Client: The target is an anti-sigma factor antagonist from Planosporangium: MQVVVVPTGADSVQLAVIGEVDCITSPRLKARLWWALAEFDPRELVVDLSGVSFLDSTGRGALLYGWRIAQRHNCQLTVADPQPRVLAMLRIAGVAAHLGLDAAHS

The starting binder is a nanobody, numbered sequentially along its chain: QVQLQESGGGLVQAGGSLRLSCAASAADFGDLILGWYRQAPGKERAAAAAAFPDGDTLAADSVKGRFTISRDNAKNTVYLQMNSLKPEDTAVYYCAAVTMDPDGGEYWGQGTQVTVSS

Here is the predicted structure of the unmutated complex.
Amino acid sequence: MQVVVVPTGADSVQLAVIGEVDCITSPRLKARLWWALAEFDPRELVVDLSGVSFLDSTGRGALLYGWRIAQRHNCQLTVADPQPRVLAMLRIAGVAAHLGLDAAHS
Amino acid sequence: QVQLQESGGGLVQAGGSLRLSCAASAADFGDLILGWYRQAPGKERAAAAAAFPDGDTLAADSVKGRFTISRDNAKNTVYLQMNSLKPEDTAVYYCAAVTMDPDGGEYWGQGTQVTVSS
């Protein structure tokens, strides 16, 4: 699993995830979400999941972890471009609304 | 439930080196994300470096190549080695610990002053 973090505006950051997010890799995703918030202190953090082929419940937990940390820092964390299987996983637990996925683009 | 105490700050000339230490009282030290933050006069607190439970580390671009974070889990201690110091590095340096638990907290030390003279 690879993570790429790119500032995209004065107060915005994109964090791209590439590969599989599971119990082995989810701790690194948590750490990278935390660091993106700590280093850039953004008002918006977009987690790009277009490169994620598999995400399980621990990956969902890592995204929620990032969302909670973002809330504490007055940052809106949203998820972009999840593949269909990943989107279904995020919707099953009712977490899609927190991550900005409850609309057609979400 | 995590208490952090920084040490090792002081006055140093530009080009010099300094090593900060942060002792932690934590049952699960090895599971924490550990970080060093700094706050320069008139600026907001900014992250300088972080050490993760899996042994990976990250540093801000402004200190990359000059600052190295390390952790000693046997001693419950995190270090920041600062080389090639510049006057712009003058700040209060804070140790931080963050849990990997989504309901967990963030913990901060009281800070240690680093002053780099030209």
């Amino acid at each position: 699993m690879q993570v790429v973090v790119v500032p995209t505006g004065a107060d915005s950051v994109q964090l791209a995830v590439i590969g599989e997010v599971d119990c082995i890799t989810s701790p690194r995703l948590k750490a990278r979400l935390w660091w993106a918030l700590a280093e850039f202190d953004p008002r918006e953090l977009v987690v790009d999941l277009s490169g994620v082929s598999f995400l399980d419940s621990t990956g969902r937990g890592a995204l929620l972890y990032g969302w909670r940390i973002a809330q504490r820092h007055n940052c809106q964390l949203t998820v972009a471009d999840p593949q269909p299987r990943v989107l279904a996983m995020l919707r099953i637990a009712g977490v899609a609304a927190h991550l900005g996925l409850d609309a057609a683009h979400s | 439930q995590v208490q952090l105490q920084e040490s090792g700050g002081g006055l140093v000339q530009a080009g010099g080196s300094l090593r900060l230490s942060c002792a932690a009282s934590a049952a699960d030290f090895g599971d924490l994300i550990l970080g060093w933050y700094r706050q320069a006069p008139g600026k907001e607190r900014a992250a300088a470096a972080a050490a993760f439970p899996d042994g990976d580390t990250l540093a801000a671009d402004s200190v990359k190549g000059r600052f190295t974070i390390s952790r000693d889990n046997a001693k419950n201690t995190v270090y920041l080695q600062m080389n090639s110091l510049k006057p712009e590095d003058t700040a209060v340096y804070y140790c931080a610990a963050v849990t990997m638990d989504p309901d967990g907290g963030e913990y901060w030390g009281q800070g240690t002053q680093v002053t780099v003279s030209s």

Consultant: All structures and binding changes here are computed predictions rather than measurements.

Client: The binder's Asp56, in CDR2, only grazes the target's Arg28. Does Asp56Arg enhance binding?

Consultant: No, it sharply reduces predicted binding, and the candidate has no reliable placement on the target. The replacement turns a negative charge positive beside Arg28, so repulsion is a plausible cause.

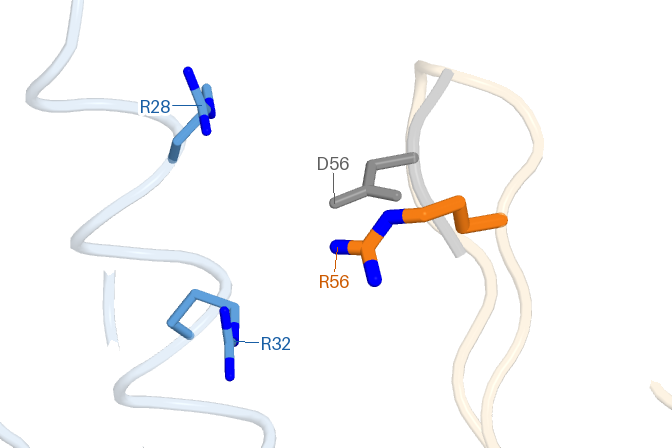
Asp56Arg near target Arg28 and Arg32, with the old side chain gray, the new one orange and target residues blue. Each close-up shows one of several predicted models, with close polar atoms joined by dashes; a bond that most other predictions lack is treated as absent in the text.

Client: Ala50 in CDR2 rests against the target's Trp34 and Trp35. Does Ala50Lys weaken or strengthen binding?

Consultant: It weakens predicted binding greatly, leaving the bound arrangement uncertain. Alanine's methyl group fits close against the two rings, where a long, charged lysine probably finds neither room nor enough water.

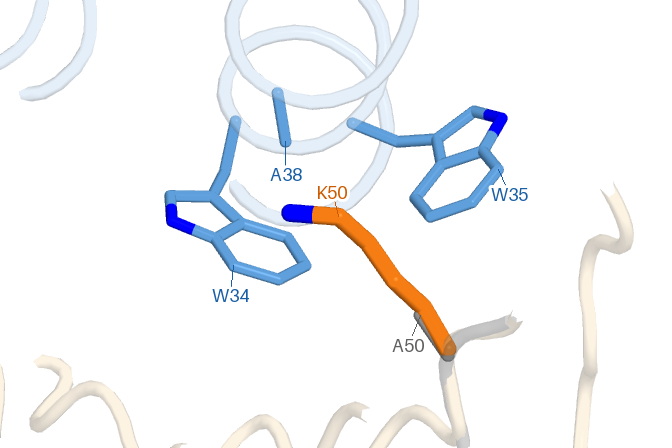
Ala50Lys laid onto the parent's pose, with target Trp34, Trp35 and Ala38.

Client: Ile33 in CDR1 contacts the target's Ala31 and Trp34. Following Ile33Glu, how does the binder compare with the parent, the best design so far?

Consultant: It is predicted to bind worse, with no dependable contacts to describe. Both target partners are largely nonpolar, so glutamate would presumably shed water without gaining a charged partner in return.

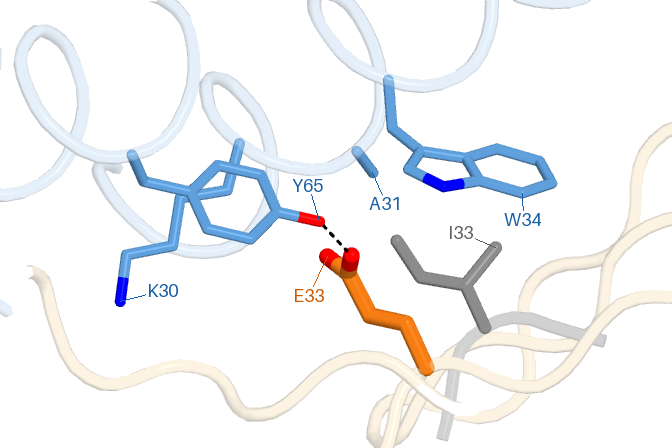
Ile33Glu with target Lys30, Ala31, Trp34 and Tyr65.

Client: Leu58 in CDR2 lies against the target's Arg32 and Trp35. What do you predict Leu58Gly does to target engagement?

Consultant: Probably weaker engagement, and the model cannot settle on a pose. Glycine has no side chain to cover Trp35 and makes the backbone more flexible. Either could account for the loss.

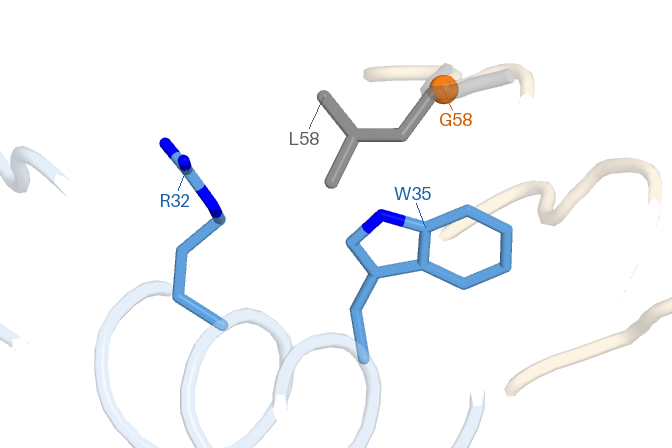
Leu58Gly laid onto the parent's pose, with target Arg32 and Trp35.

Client: Met100 in CDR3 touches the target's Pro27 and Lys30, with a backbone hydrogen bond to Lys30. Were the binder to carry Met100Leu, how would it fare?

Consultant: Likely on par with the parent in predicted binding. Leucine keeps both interactions with Lys30 and meets the target's Tyr65 instead of Pro27. That looks like an even trade of nonpolar contacts, and the parent stays as it is.

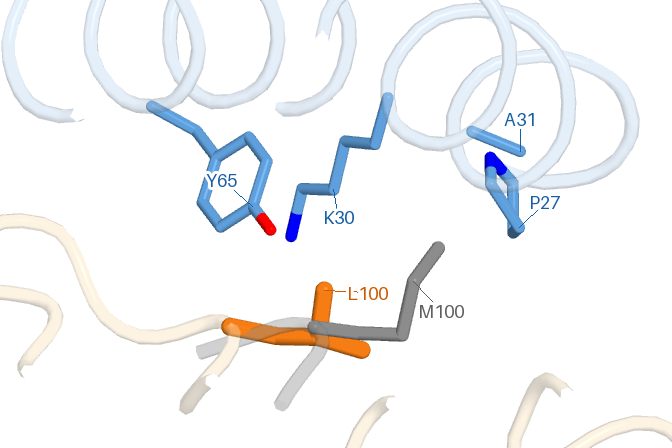
Met100Leu with target Pro27, Lys30, Ala31 and Tyr65.

Client: Glu106 in CDR3 hydrogen-bonds to the target's His73. What happens to binding with Glu106Asp?

Consultant: It is predicted to stay put. The shorter acid forms a salt bridge with the target's Arg72 in place of the bond to His73. One polar interaction apparently compensates for the other, and the parent keeps glutamate.

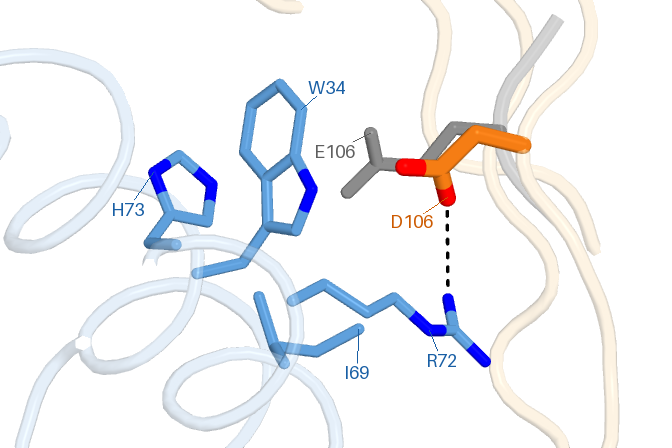
Glu106Asp with target Trp34, Ile69, Arg72 and His73.

Client: Phe52 in CDR2 sits against the target's Ala31. Does Phe52Trp enhance binding?

Consultant: No, it reduces predicted binding, and the new ring's contacts are uncertain. Tryptophan is still aromatic, but may be too bulky to lie against this part of the target helix.

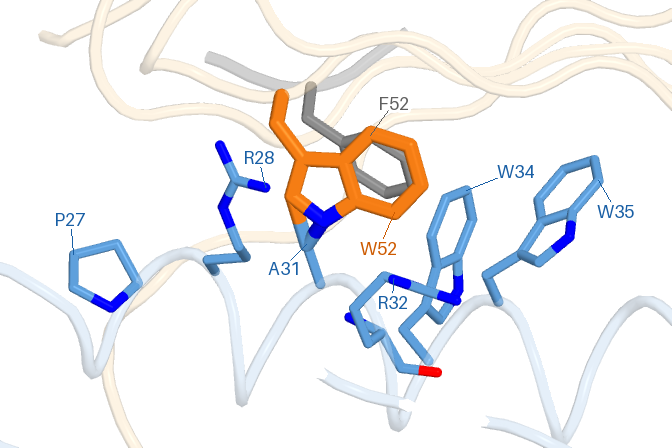
Phe52Trp with nearby target residues, including Ala31, Arg32, Trp34 and Trp35.

Client: Back at the binder's Glu106, with its bond to the target's His73, does Glu106Ile weaken or strengthen binding?

Consultant: It weakens binding in the model, which gives no trustworthy pose. Isoleucine's side chain can form neither glutamate's hydrogen bond nor aspartate's salt bridge, so the loss of a polar contact is a likely reason.

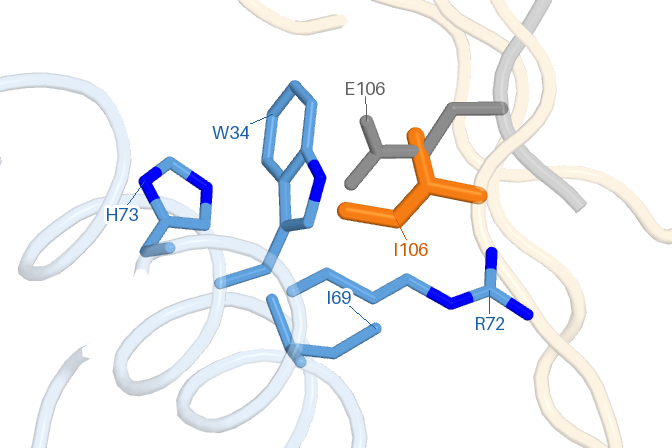
Glu106Ile with target Trp34, Ile69, Arg72 and His73.

Client: Val98 in CDR3 leans on the target's Trp34. Following Val98Leu, how does the candidate compare with the parent?

Consultant: It is expected to bind worse, and its placement is unclear. Both side chains are hydrophobic, which points to shape: leucine reaches farther and may crowd the tryptophan.

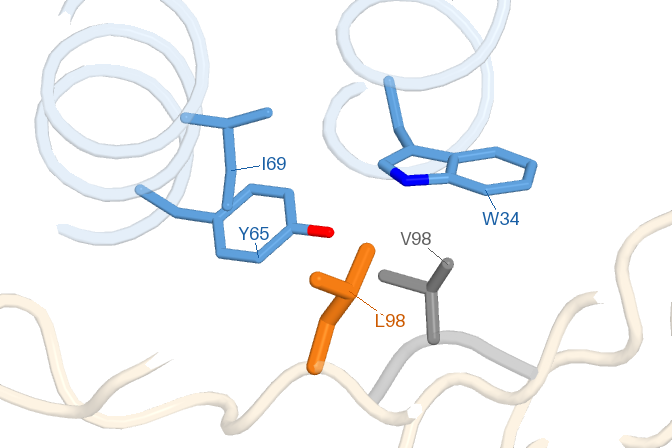
Val98Leu with target Trp34, Tyr65 and Ile69.

Client: Glu106Leu also replaces the binder's glutamate that bonds to the target's His73. What consequence do you predict?

Consultant: Probably weaker engagement, with no well-defined complex. Two differently branched hydrophobic residues now fall short where two acids perform alike, suggesting that polarity matters more than exact shape here.

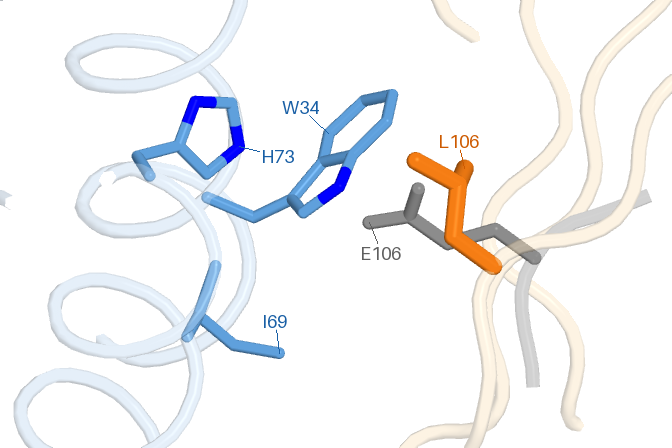
Glu106Leu with target Trp34, Ile69 and His73.

Client: Ala59 in CDR2 just brushes the target's Trp35 and Glu39. Were the binder to carry Ala59Met, how would it fare?

Consultant: Likely worse than the parent, according to the prediction. Methionine cannot be placed with confidence, and alanine's faint contacts explain little. There may simply be too little space for a long side chain.

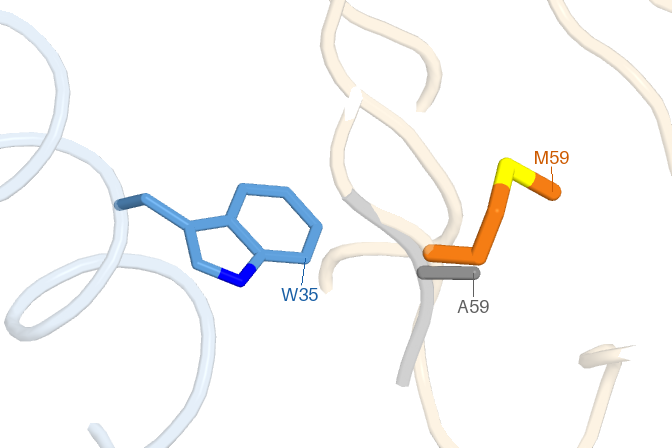
Ala59Met with target Trp35.

Client: Returning to the binder's Leu58, against the target's Arg32 and Trp35, what happens to binding with Leu58Val?

Consultant: Predicted binding goes up, and this candidate becomes the parent. Valine keeps the Trp35 contact and lets go of Arg32, while the binder's Pro102, in CDR3, gains a backbone hydrogen bond to the target's Arg72. Given the glycine result, the position seems to need a nonpolar side chain, and a compact one may let the whole binder seat better.

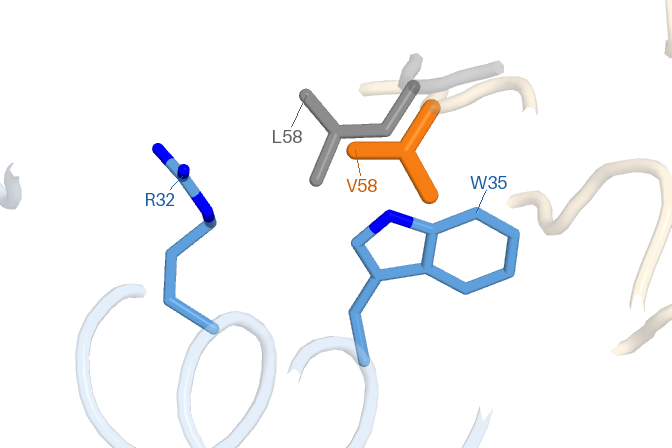
Leu58Val with target Arg32 and Trp35.

Client: In this new parent, Met100 touches only the target's Lys30. Does Met100Leu enhance binding now?

Consultant: Yes, it greatly enhances predicted binding, making Leu58Val/Met100Leu the parent. Leucine contacts the target's Pro27, Lys30 and Tyr65, with a backbone hydrogen bond to Lys30.

Elsewhere, binder Ile33 regains contact with target Ala31, binder Phe52 shifts from target Trp34 to Trp35, and binder Asp103 gains a backbone hydrogen bond to target Arg72. The binder's Pro102 stops resting on the target's Tyr65 and Arg68. Since the same replacement is neutral in the starting design, its benefit appears to depend on Val58, perhaps through a change in how the binder sits.

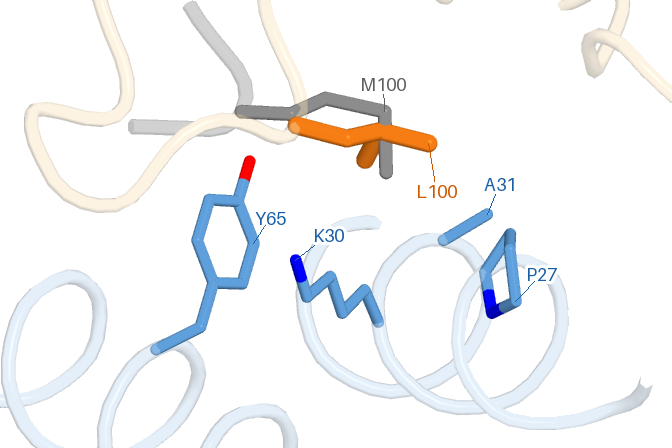
Met100Leu in the Val58 parent, with target Pro27, Lys30, Ala31 and Tyr65.

Client: The binder's Ala59 still makes only glancing contact with the target's Trp35 and Glu39. Does Ala59Asp weaken or strengthen binding?

Consultant: It weakens predicted binding. Aspartate skims the same two residues. Farther off, the binder's Glu106 gains a hydrogen bond to the target's Trp34, while its Asp103 loses the backbone bond to the target's Arg72. An acid near Glu39 may be repelled, though the methionine result suggests that outgrowing alanine could itself be costly.

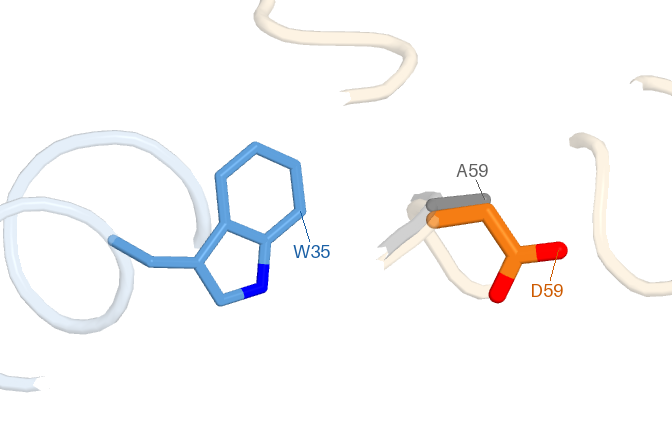
Ala59Asp with target Trp35.

Client: Gly105 in CDR3 has no consistent contact with the target. Following Gly105Thr, how does the binder compare with the parent?

Consultant: It is predicted to bind better, so the parent becomes Leu58Val/Met100Leu/Gly105Thr. Threonine only just reaches the target's Arg72, too lightly to explain the gain. It may instead restrict the loop and steady the neighboring backbone hydrogen bonds.

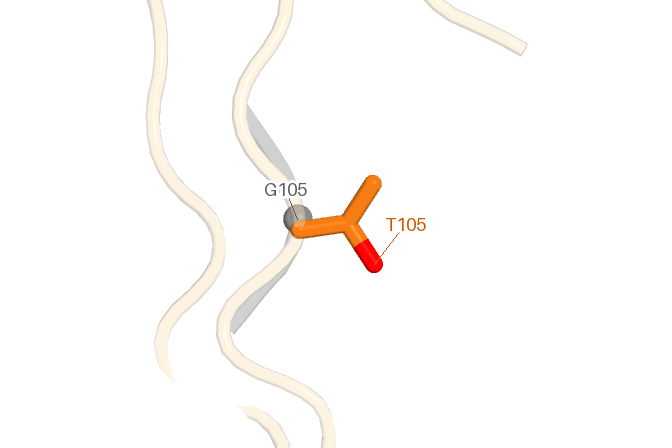
Gly105Thr, with no target residue close enough to be drawn.

Client: In this parent, Asp56 forms a salt bridge with the target's Arg28. What do you predict for Asp56Gly?

Consultant: Probably weaker engagement. Glycine stays marginally in touch with Arg28 but cannot form the salt bridge. Together with the arginine candidate, this suggests that the negative charge is what the position contributes.

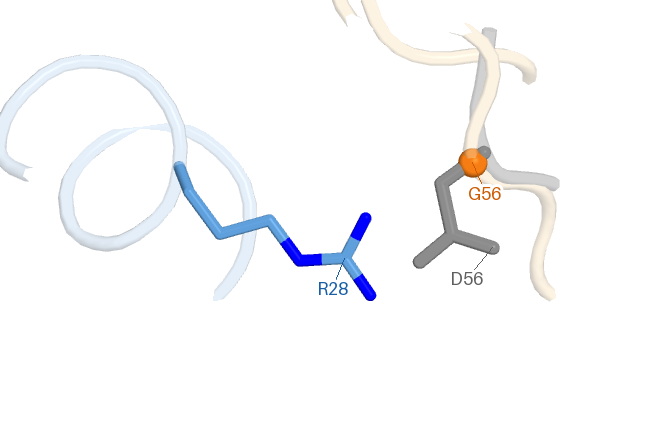
Asp56Gly with target Arg28.

Client: Asp103 in CDR3 makes a backbone hydrogen bond to the target's Arg72. Were the binder to carry Asp103Tyr, how would it fare?

Consultant: Its expected binding is on par with the parent's, so aspartate stays. Tyrosine preserves the same bond. An interaction made through the backbone probably explains why such a different side chain is tolerated.

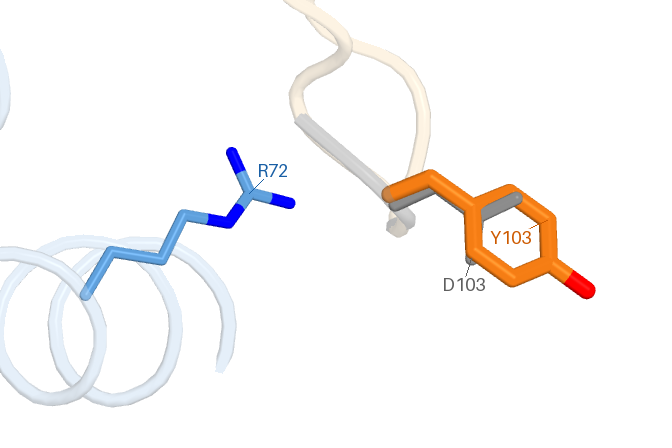
Asp103Tyr with target Arg72.

Client: Which design comes out best overall?

Consultant: Leu58Val/Met100Leu/Gly105Thr, which has a confidently modelled interface and is predicted to bind far better than the starting design. Its sequence is: QVQLQESGGGLVQAGGSLRLSCAASAADFGDLILGWYRQAPGKERAAAAAAFPDGDTVAADSVKGRFTISRDNAKNTVYLQMNSLKPEDTAVYYCAAVTLDPDGTEYWGQGTQVTVSS

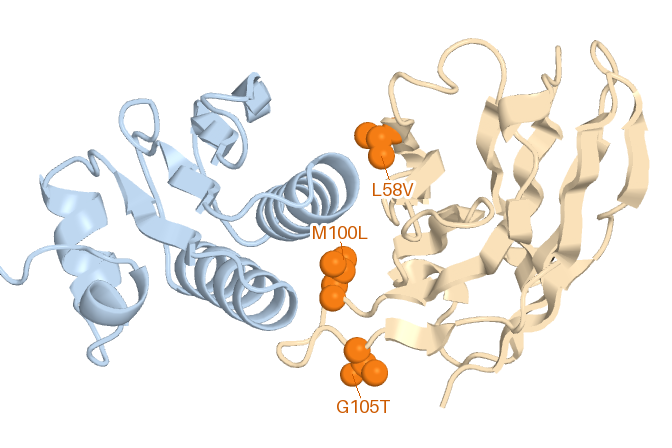
The whole final complex, with the target pale blue, the binder pale orange and the side chains of Leu58Val/Met100Leu/Gly105Thr as orange spheres.

Client: What does this target want from a binder?

Consultant: The predictions favor a closely fitted nonpolar surface around the target's Ala31, Trp34 and Trp35. The binder supplies it through Ile33, Tyr37, Ala47, Ala50, Phe52, Val58 and Val98, although framework positions 37 and 47 are untested. Size matters: valine is preferred to leucine or glycine at 58, and with it in place, leucine is preferred to methionine at 100, against the target's Lys30 and Tyr65.

Around that core, they favor an acid at binder position 56, facing the target's Arg28, and a CDR3 that makes backbone hydrogen bonds to the target's Tyr65, Arg68 and Arg72. Threonine at 105 may support that loop, while 103 accepts aspartate or tyrosine. Either acid suits 106 in the starting design, though it is not among the final design's main contacts.

On the binder, the predictions argue against charge at 33 or 50, extra bulk at 52, 59 or 98, hydrophobic replacements at 106, and removing or reversing the charge at 56.